# Side chains at an interface: a minibinder for UDP-N-acetylglucosamine kinase

The starting design was a 68-residue minibinder that rested two helices against UDP-N-acetylglucosamine kinase from Paenibacillaceae. All structures and binding effects described here were computed rather than measured.

Target sequence: MPEMTVFAGCNGAGKSTLIDHYGETFDNLINPDLYARQINPEDPRKADLTAGKLALKAIRECLKDGGSLAVETTLSSDFYLKRMEEARAKGYRIVFCFIGLQDVQMHIDRVRTRVIEGGHFIATSDIIRRYDASLSNLKKALSLSDYAVVLDNTDRSLRSLLVSENGVITSQTEHWPAWLVNALQ

Starting binder: MITEEEFNKIEKEGYKKLLSLFKEARAAASSSGSSSSSSSSSLRVIYILHYADFSSYLSEFRKKYVKR

Modelled complex:
């Protein structure tokens, strides 16, 4: 059974660290932010549309061939929800991992630190919009997922908040941070 | 007490060992036949959970034993 693994969360959440370590275990790793940087290293923002088109093409080629894949996304639009639906329709097993931080200011602060260290610049207004959008898509993404793990990285340590199977929570912490409570209402 | 550099080495080696254990488990599951493909997907969830547990352990270790 082919597998689609989705690593999701707003910018600065810590997806890149997990993916850098774990990514070699995936046959096909699709990362639109990396594509944008390869297309326009001086200003990757100018390549976002083209990078999105490349990501869509790469995903659909994997789905056609029955190949397993992993994707990295902010989950700030329905684009990846639609790709998850397509994969399910083709018999894929969906593994979903979401990483969040306590609030949008922490995402902003962590992105700023990454930029100072040489990372990709992202406008504060884009981070705010993506934070809200990614959380609004979380419930639907869980319902599409055969296995899901939701993590918090507020303390610079990944803490498991919940595990679900087919949209049904099978394990969870005693107390959820406010961002997760709000996202799953 | 240990230095920041010593901690960073322990951290890197620990994550490397965790990845090695995942690869071994996946290889063992594959050798049991194609009917175990559903266990491969649950192995990814198990790995992510162990990764998170190890990250939390390292965070507590750093607080207690690493010089600032």
């Amino acid at each position: 059974m082919p597998e689609m693994t989705v690593f999701a969360g707003c910018n600065g959440a810590g997806k890149s660290t997990l993916i850098d370590h774990y990514g070699e275990t995936f046959d096909n790793l699709i990362n639109p932010d990396l594509y944008a940087r390869q297309i326009n290293p001086e200003d990757p923002r100018k390549a976002d549309l083209t990078a999105g088109k490349l990501a869509l093409k790469a995903i659909r080629e994997c789905l056609k061939d029955g190949g397993s894949l992993a994707v990295e996304t902010t989950l700030s639009s329905d684009f990846y929800l639609k790709r998850m639906e397509e994969a399910r329709a083709k018999g894929y097993r969906i593994v979903f991992c979401f990483i969040g931080l306590q609030d949008v200011q922490m995402h902003i602060d962590r992105v700023r630190t990454r930029v100072i260290e040489g990372g990709h610049f992202i406008a504060t207004s884009d981070i705010i919009r993506r934070y809200d959008a990614s959380l609004s898509n979380l419930k639907k993404a869980l319902s599409l997922s055969d296995y899901a793990v939701v993590l918090d990285n507020t303390d610079r340590s990944l803490r498991s908040l919940l595990v679900s199977e087919n949209g049904v929570i099978t394990s969870q912490t005693e107390h959820w941070p406010a961002w997760l409570v709000n996202a799953l209402q | 007490m240990i230095t920041e550099e010593e901690f960073n080495k322990i951290e890197k080696e620990g994550y490397k060992k965790l990845l090695s254990l995942f690869k071994e488990a996946r290889a063992a599951a594959s050798s049991s036949g194609s009917s175990s493909s559903s266990s491969s997907s649950s192995l990814r969830v198990i790995y992510i959970l162990h990764y998170a547990d190890f990250s939390s352990y390292l965070s507590e270790f750093r607080k207690k034993y690493v010089k600032r």

The binder's first helix lay along the target's helical residues H21, Y22, E24 and T25. Its second helix reached across the target's strands, from charged E3 and R93 past a largely hydrophobic patch around C97 and V149, and on to the loop bearing L158.

## 1. Positions 44 and 45

The first variant swapped R to L at position 44 and V to E at position 45, both in the second helix. Binder R44 had formed a salt bridge with target E3 and hydrogen bonds with Y22 and T25, while binder V45 had rested against target Y147 and V149.

Engineered into the starting design, the swaps greatly loosened predicted binding. No reliable pose emerged, so any explanation is tentative: the pair probably removed a polar network while putting a charge against a hydrophobic surface. The starting design remained the current lead.

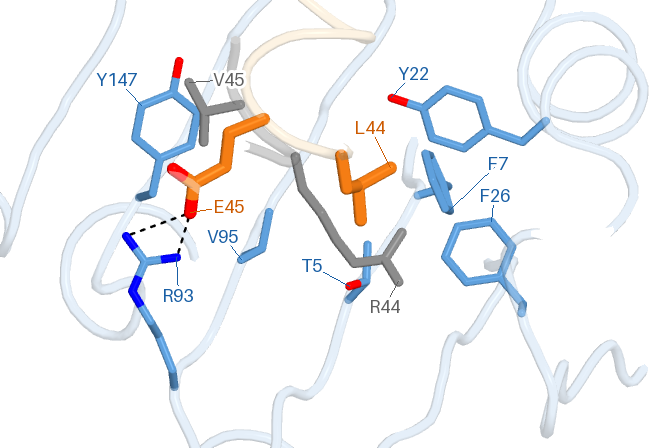
R to L at position 44 and V to E at position 45, with old side chains gray, new ones orange, and target residues including Y22, F26 and Y147 blue. Here and below, any dashes link polar atoms that lie close in one sampled model; a bond that most other predictions lack is treated as absent in the text.

## 2. Positions 41 and 44

This variant swapped S to T at position 41 and R to H at position 44. Binder S41 had hydrogen-bonded to target E3 and touched R93 and Y147, one turn from the arginine's network.

When modeled, the pair appeared to leave binding about the same, and it was not kept. The threonine touched only target Y147, while the histidine retained the hydrogen bond to target Y22 and contact with F26. New hydrogen bonds from binder S40 and S42 to target R93 and E3, respectively, may have offset the lost salt bridge.

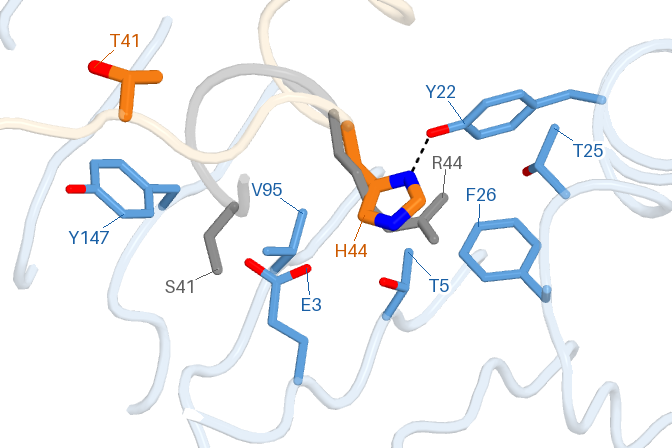
R to H at position 44 and S to T at position 41, with target E3, Y22, F26 and Y147.

## 3. Positions 42 and 48

Next came S to G at position 42 and I to L at position 48. The serine had touched target Y147, and the isoleucine had sat mid-interface against target Y22, C97 and V149.

Through these swaps the binder's predicted affinity rose, and the variant became the current lead. The leucine contacted target L18, Y22 and C97, whereas the glycine only grazed Y147. Leucine branches farther from the backbone than isoleucine and may have fitted better between the target's helix and strands, although neither swap was tested alone.

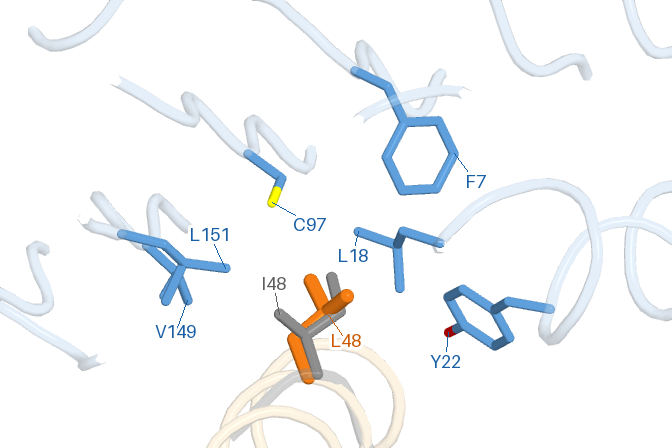
I to L at position 48, among target L18, Y22, C97 and V149.

## 4. Positions 41 and 59

The swaps were S to A at position 41 and S to H at position 59. Binder S41 had hydrogen-bonded to target E3 and touched Y147, while binder S59 had scarcely reached the target loop at D155, R156 and S157.

The prediction: a better binder, which became the current lead. The alanine bonded to target E3 through its backbone and nestled against R93 and Y147. The histidine met target S157, and binder S40 and S56 gained hydrogen bonds to target E3 and S157, respectively. Together, the swaps may have seated both ends of this helical stretch more firmly.

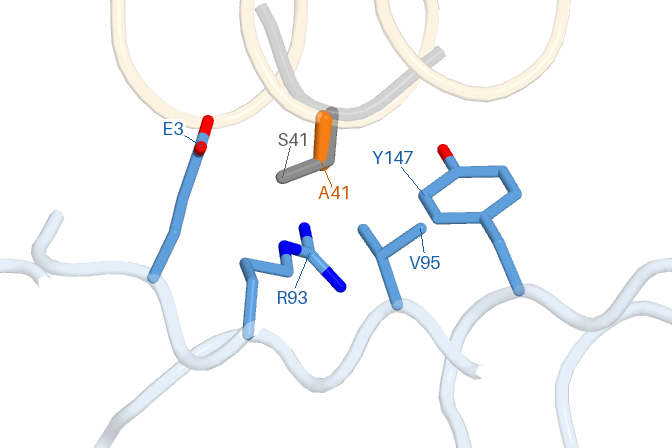
S to A at position 41, beside target E3, R93, V95 and Y147.

## 5. Positions 41 and 47

This variant swapped A to Y at position 41 and Y to F at position 47. The alanine had sat by target E3, R93 and Y147, and binder Y47 had leaned on target Y22.

Built into the current lead, the pair loosened predicted binding and was dropped. Both positions kept their contacts, and the new tyrosine even added a hydrogen bond to target R93. The contacts therefore did not explain the decline, a reminder that an extra bond need not improve a design.

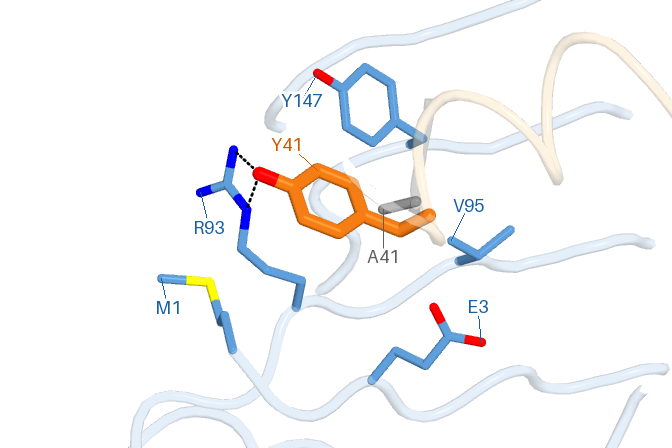
A to Y at position 41, near target E3, R93 and Y147.

## 6. Positions 51 and 55

Here the swaps were Y to Q at position 51 and S to M at position 55. The tyrosine had touched target L18, H21 and L158 and hydrogen-bonded to H21. The serine had bonded to the backbone of target L158.

In the model, the pair appeared to impair binding severely, and it was discarded. The glutamine bonded to the backbone of target L18 but no longer reached L158. The methionine touched target T17, L18 and L158 without the serine's hydrogen bond. Losing both an aromatic bridge and a polar attachment to the loop plausibly outweighed the new contacts.

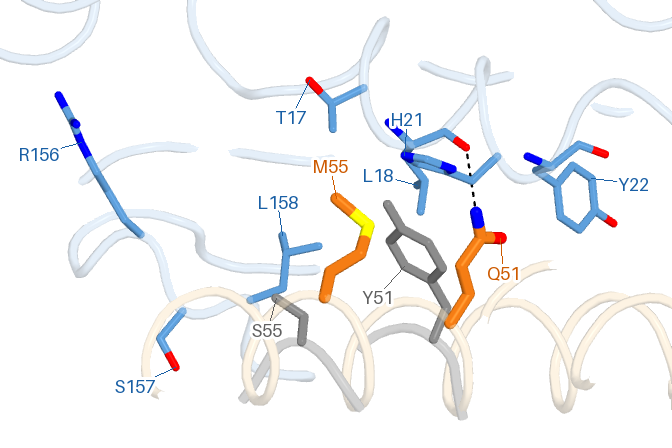
Y to Q at position 51 and S to M at position 55, with target T17, L18, H21 and L158.

## 7. Positions 22, 30, 54 and 55

Four swaps came together: F to H at position 22, S to A at position 30, F to L at position 54 and S to N at position 55. Binder F22 had lain against target Y22 and T25, and binder S55 had bonded to the backbone of target L158. The other two had no lasting target contact.

With these changes predicted affinity rose, and all four passed into the current lead. Binder H22 added a hydrogen bond to target Y22, the asparagine preserved the bond to L158, and binder R26 gained a salt bridge with target E3. Positions 30 and 54 stayed out of contact. The new polar pairings may have helped, but no single swap could be credited.

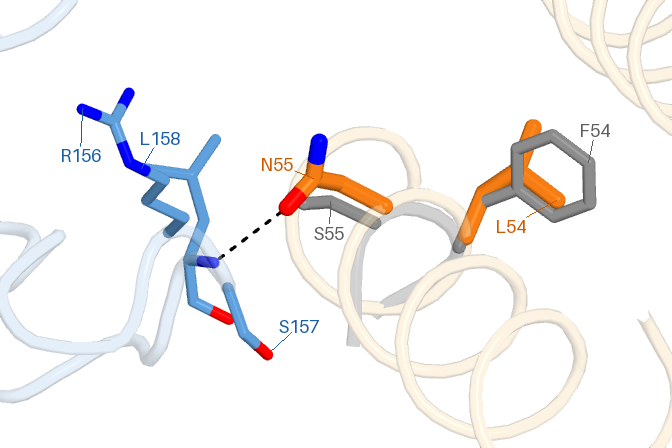
S to N at position 55 and F to L at position 54, with target R156, S157 and L158.

## 8. Positions 38 and 44

This variant swapped S to R at position 38 and R to F at position 44. The serine's backbone had bonded to target Y147. Binder R44 had held its polar links to target E3, Y22 and T25 while touching F26 and V95.

The computed result: a worse binder, which was not kept. The new arginine found no steady partner. The phenylalanine pressed against target T5, F7, Y22, F26 and V95 but made no polar bonds, and binder R26 also lost its salt bridge. Broader hydrophobic contact apparently could not repay those losses.

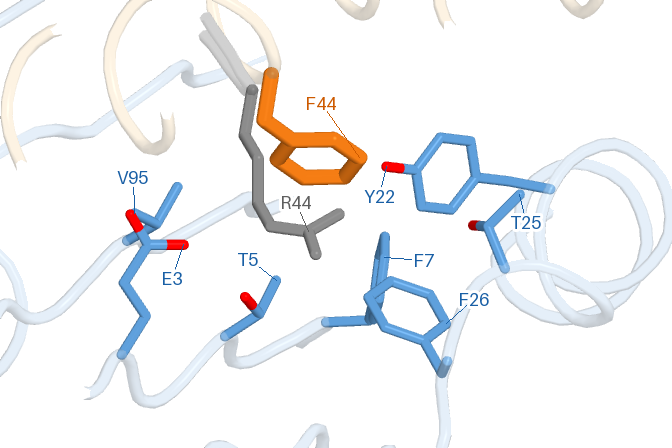
R to F at position 44, among target E3, F7, Y22, F26 and V95.

## 9. Positions 19, 23, 42 and 47

The swaps were L to Y at position 19, K to H at position 23, G to Y at position 42 and Y to L at position 47. Binder L19 had touched target Y22 and E24, and binder K23 had formed a salt bridge with that glutamate. The glycine had skimmed target Y147, and the tyrosine had rested on target Y22.

Introduced into the current lead, the set sharply loosened predicted binding and was rejected. Binder Y19 bonded to the target backbone at H21 and Y22, binder Y42 met target Y147, and binder L47 still touched target Y22. However, the salt bridge vanished and binder H22 lost its hold on target Y22, suggesting that the first helix was less well attached.

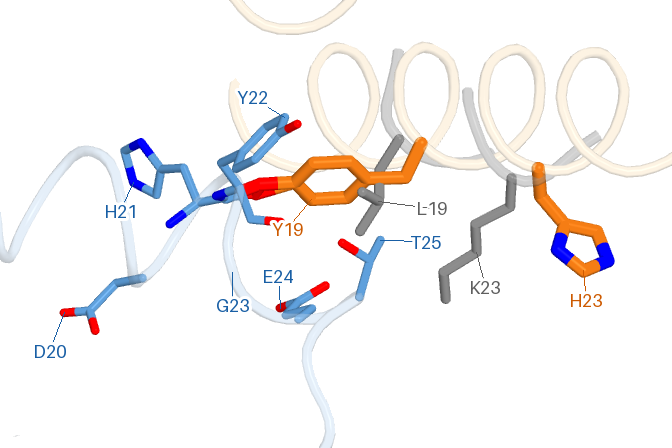
L to Y at position 19 and K to H at position 23, along target H21, Y22, E24 and T25.

## 10. Positions 37 and 45

Next came S to W at position 37 and V to M at position 45. The serine had touched target M1, and the valine target Y147.

As modeled, the swaps appeared to leave binding essentially unaffected, and the current lead stood. The methionine extended across target Y147, A148 and V149, while the tryptophan made no stable contact. Binder S38 and A41 lost their backbone hydrogen bonds to the target, so gains and losses may have cancelled.

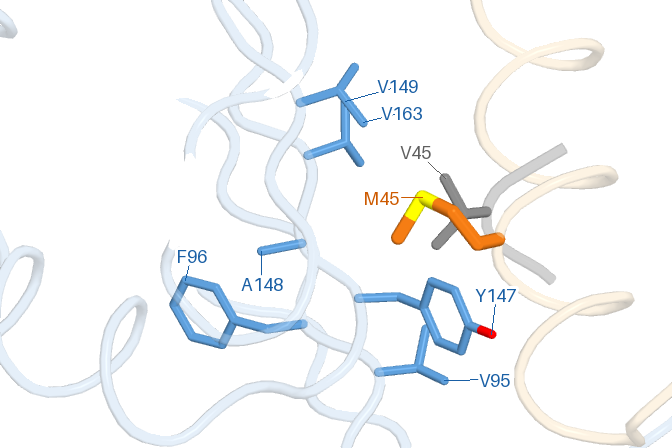
V to M at position 45, beside target Y147, A148 and V149.

## 11. Positions 19 and 47

This variant swapped L to R at position 19 and Y to R at position 47. Both old residues had lain against target Y22, and the leucine had also touched E24.

Through this pair the binder's predicted affinity fell steeply, and neither swap was kept. Binder R19 bonded to the backbone of target H21, and binder R47 formed a salt bridge with target E24. Yet binder H22 again lost target Y22. Two long, charged side chains probably disturbed the close fit around that ring.

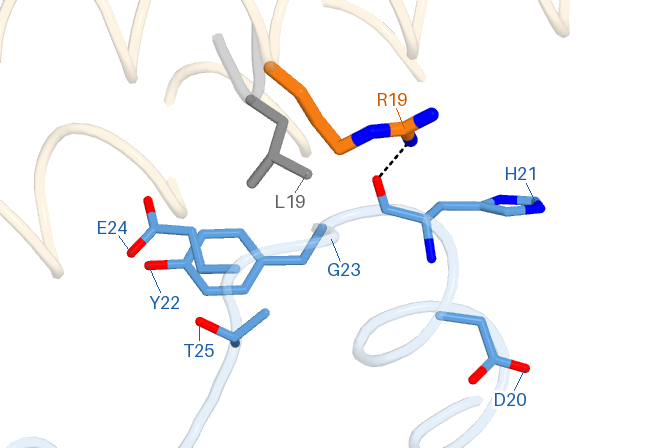
L to R at position 19, near target H21, Y22, G23 and E24.

## 12. Positions 22 and 44

The swaps were H to S at position 22 and R to V at position 44. Both old residues had hydrogen-bonded to target Y22, and the arginine had also engaged target E3 and T25.

The expected effect: a worse binder, leaving the current lead in place. The serine kept a hydrogen bond to target Y22 but no longer packed against it. The valine touched target Y22 and V95 with no polar bonds. The shorter side chains likely supplied only part of what this partly polar, partly aromatic site favored.

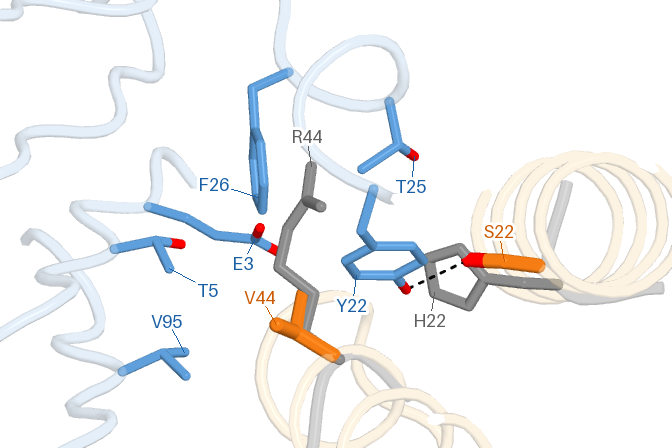
R to V at position 44 and H to S at position 22, with target E3, Y22, T25 and V95.

## 13. Positions 42 and 48

This variant swapped G to S at position 42 and L to P at position 48. The glycine had hardly met target Y147, while the leucine had sat among target L18, Y22, C97 and V149.

Engineered into the current lead, the pair greatly loosened predicted binding and was dropped. No dependable pose was found. Proline was the likelier cause, since it lacks the backbone NH that a helix needs and is shorter than leucine, whereas the serine had been accommodated in the starting design.

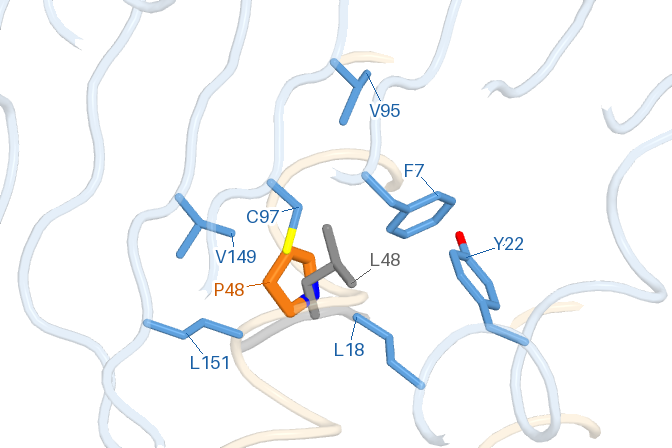
L to P at position 48, with the variant laid onto the earlier design's pose beside target L18, Y22, C97 and V149.

## 14. Positions 26 and 37

Here the swaps were R to M at position 26 and S to L at position 37. The arginine had formed a salt bridge with target E3, and the serine had touched target M1.

The modeled pair appeared to leave binding much as it was and was not adopted. Neither new residue made steady contact with the target. The lost interactions thus seemed dispensable, perhaps because binder R44 also paired with target E3.

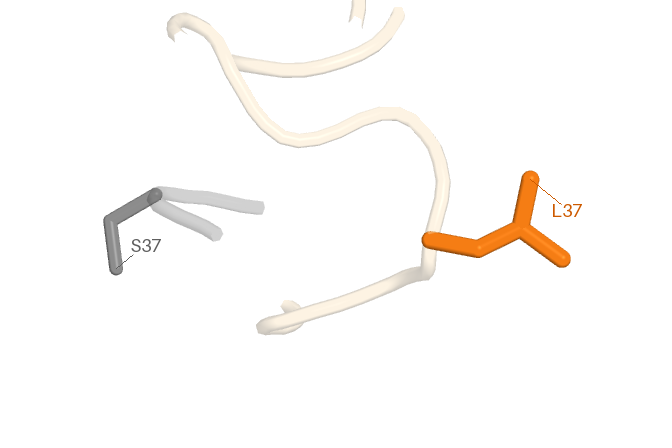
S to L at position 37, with the old binder laid onto the new pose and no target residue near enough to draw.

## 15. Positions 22, 42, 55 and 59

This variant restored three starting residues, through H to F at position 22, G to S at position 42 and N to S at position 55, and added H to A at position 59. Binder H22 and N55 had hydrogen-bonded to target Y22 and L158, respectively. The glycine had brushed target Y147, and binder H59 had lain against target R156 and S157.

With these swaps predicted affinity fell, and the current lead was retained. The phenylalanine touched target Y22 and T25 without a hydrogen bond, and the alanine reached only S157. Binder S42 met target Y147, and binder S55 kept the bond to target L158. The losses at positions 22 and 59 may have mattered, though their effects were not separated.

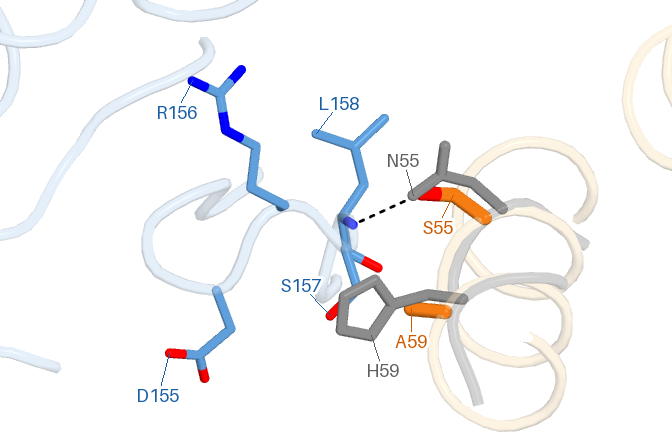
N to S at position 55 and H to A at position 59, beside target D155, R156, S157 and L158.

## The resulting design

The best design was variant 7, which also carried the swaps of variants 3 and 4. It was predicted to bind far better than the starting design.

Final binder: MITEEEFNKIEKEGYKKLLSLHKEARAAAASSGSSSSSSSAGLRVIYLLHYADLNSYLHEFRKKYVKR

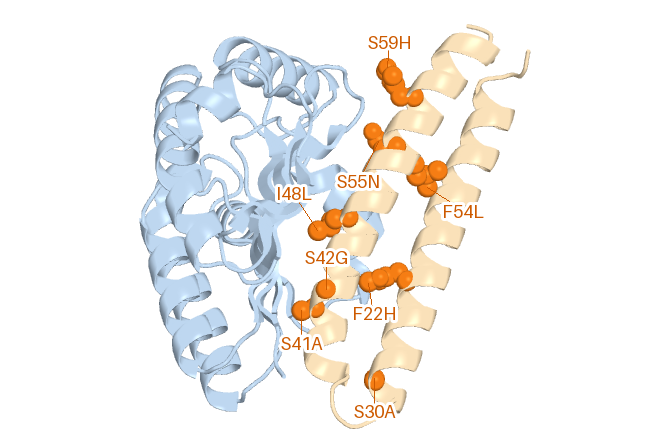
The whole final complex, with the target pale blue, the binder pale orange, and side chains that differ from the start as orange spheres.

## What this target wants from a binder

Because swaps always came in groups, preferences at single positions are inferences. At the center, the predictions favored leucine at binder position 48, against target L18, Y22, C97 and V149, and tyrosine at position 51, spanning the target's helix and loop. Around target Y22 they favored binder L19 and Y47 for packing and H22 for hydrogen bonding, with binder K23 paired to target E24.

At position 44 the predictions favored a side chain able to hydrogen-bond to target Y22. Arginine served and histidine was tolerated, while every variant with a hydrophobic residue there fared worse. The improved designs also had small residues at positions 41 and 42, and a hydrogen-bonding side chain at 55 and histidine at 59 facing the target loop. Positions 26 and 37 tolerated change, and 45 accepted methionine.

The predictions argued against proline within the second helix, new charges at positions 19, 45 and 47, and trading established polar bonds at 44 or 55 for hydrophobic bulk.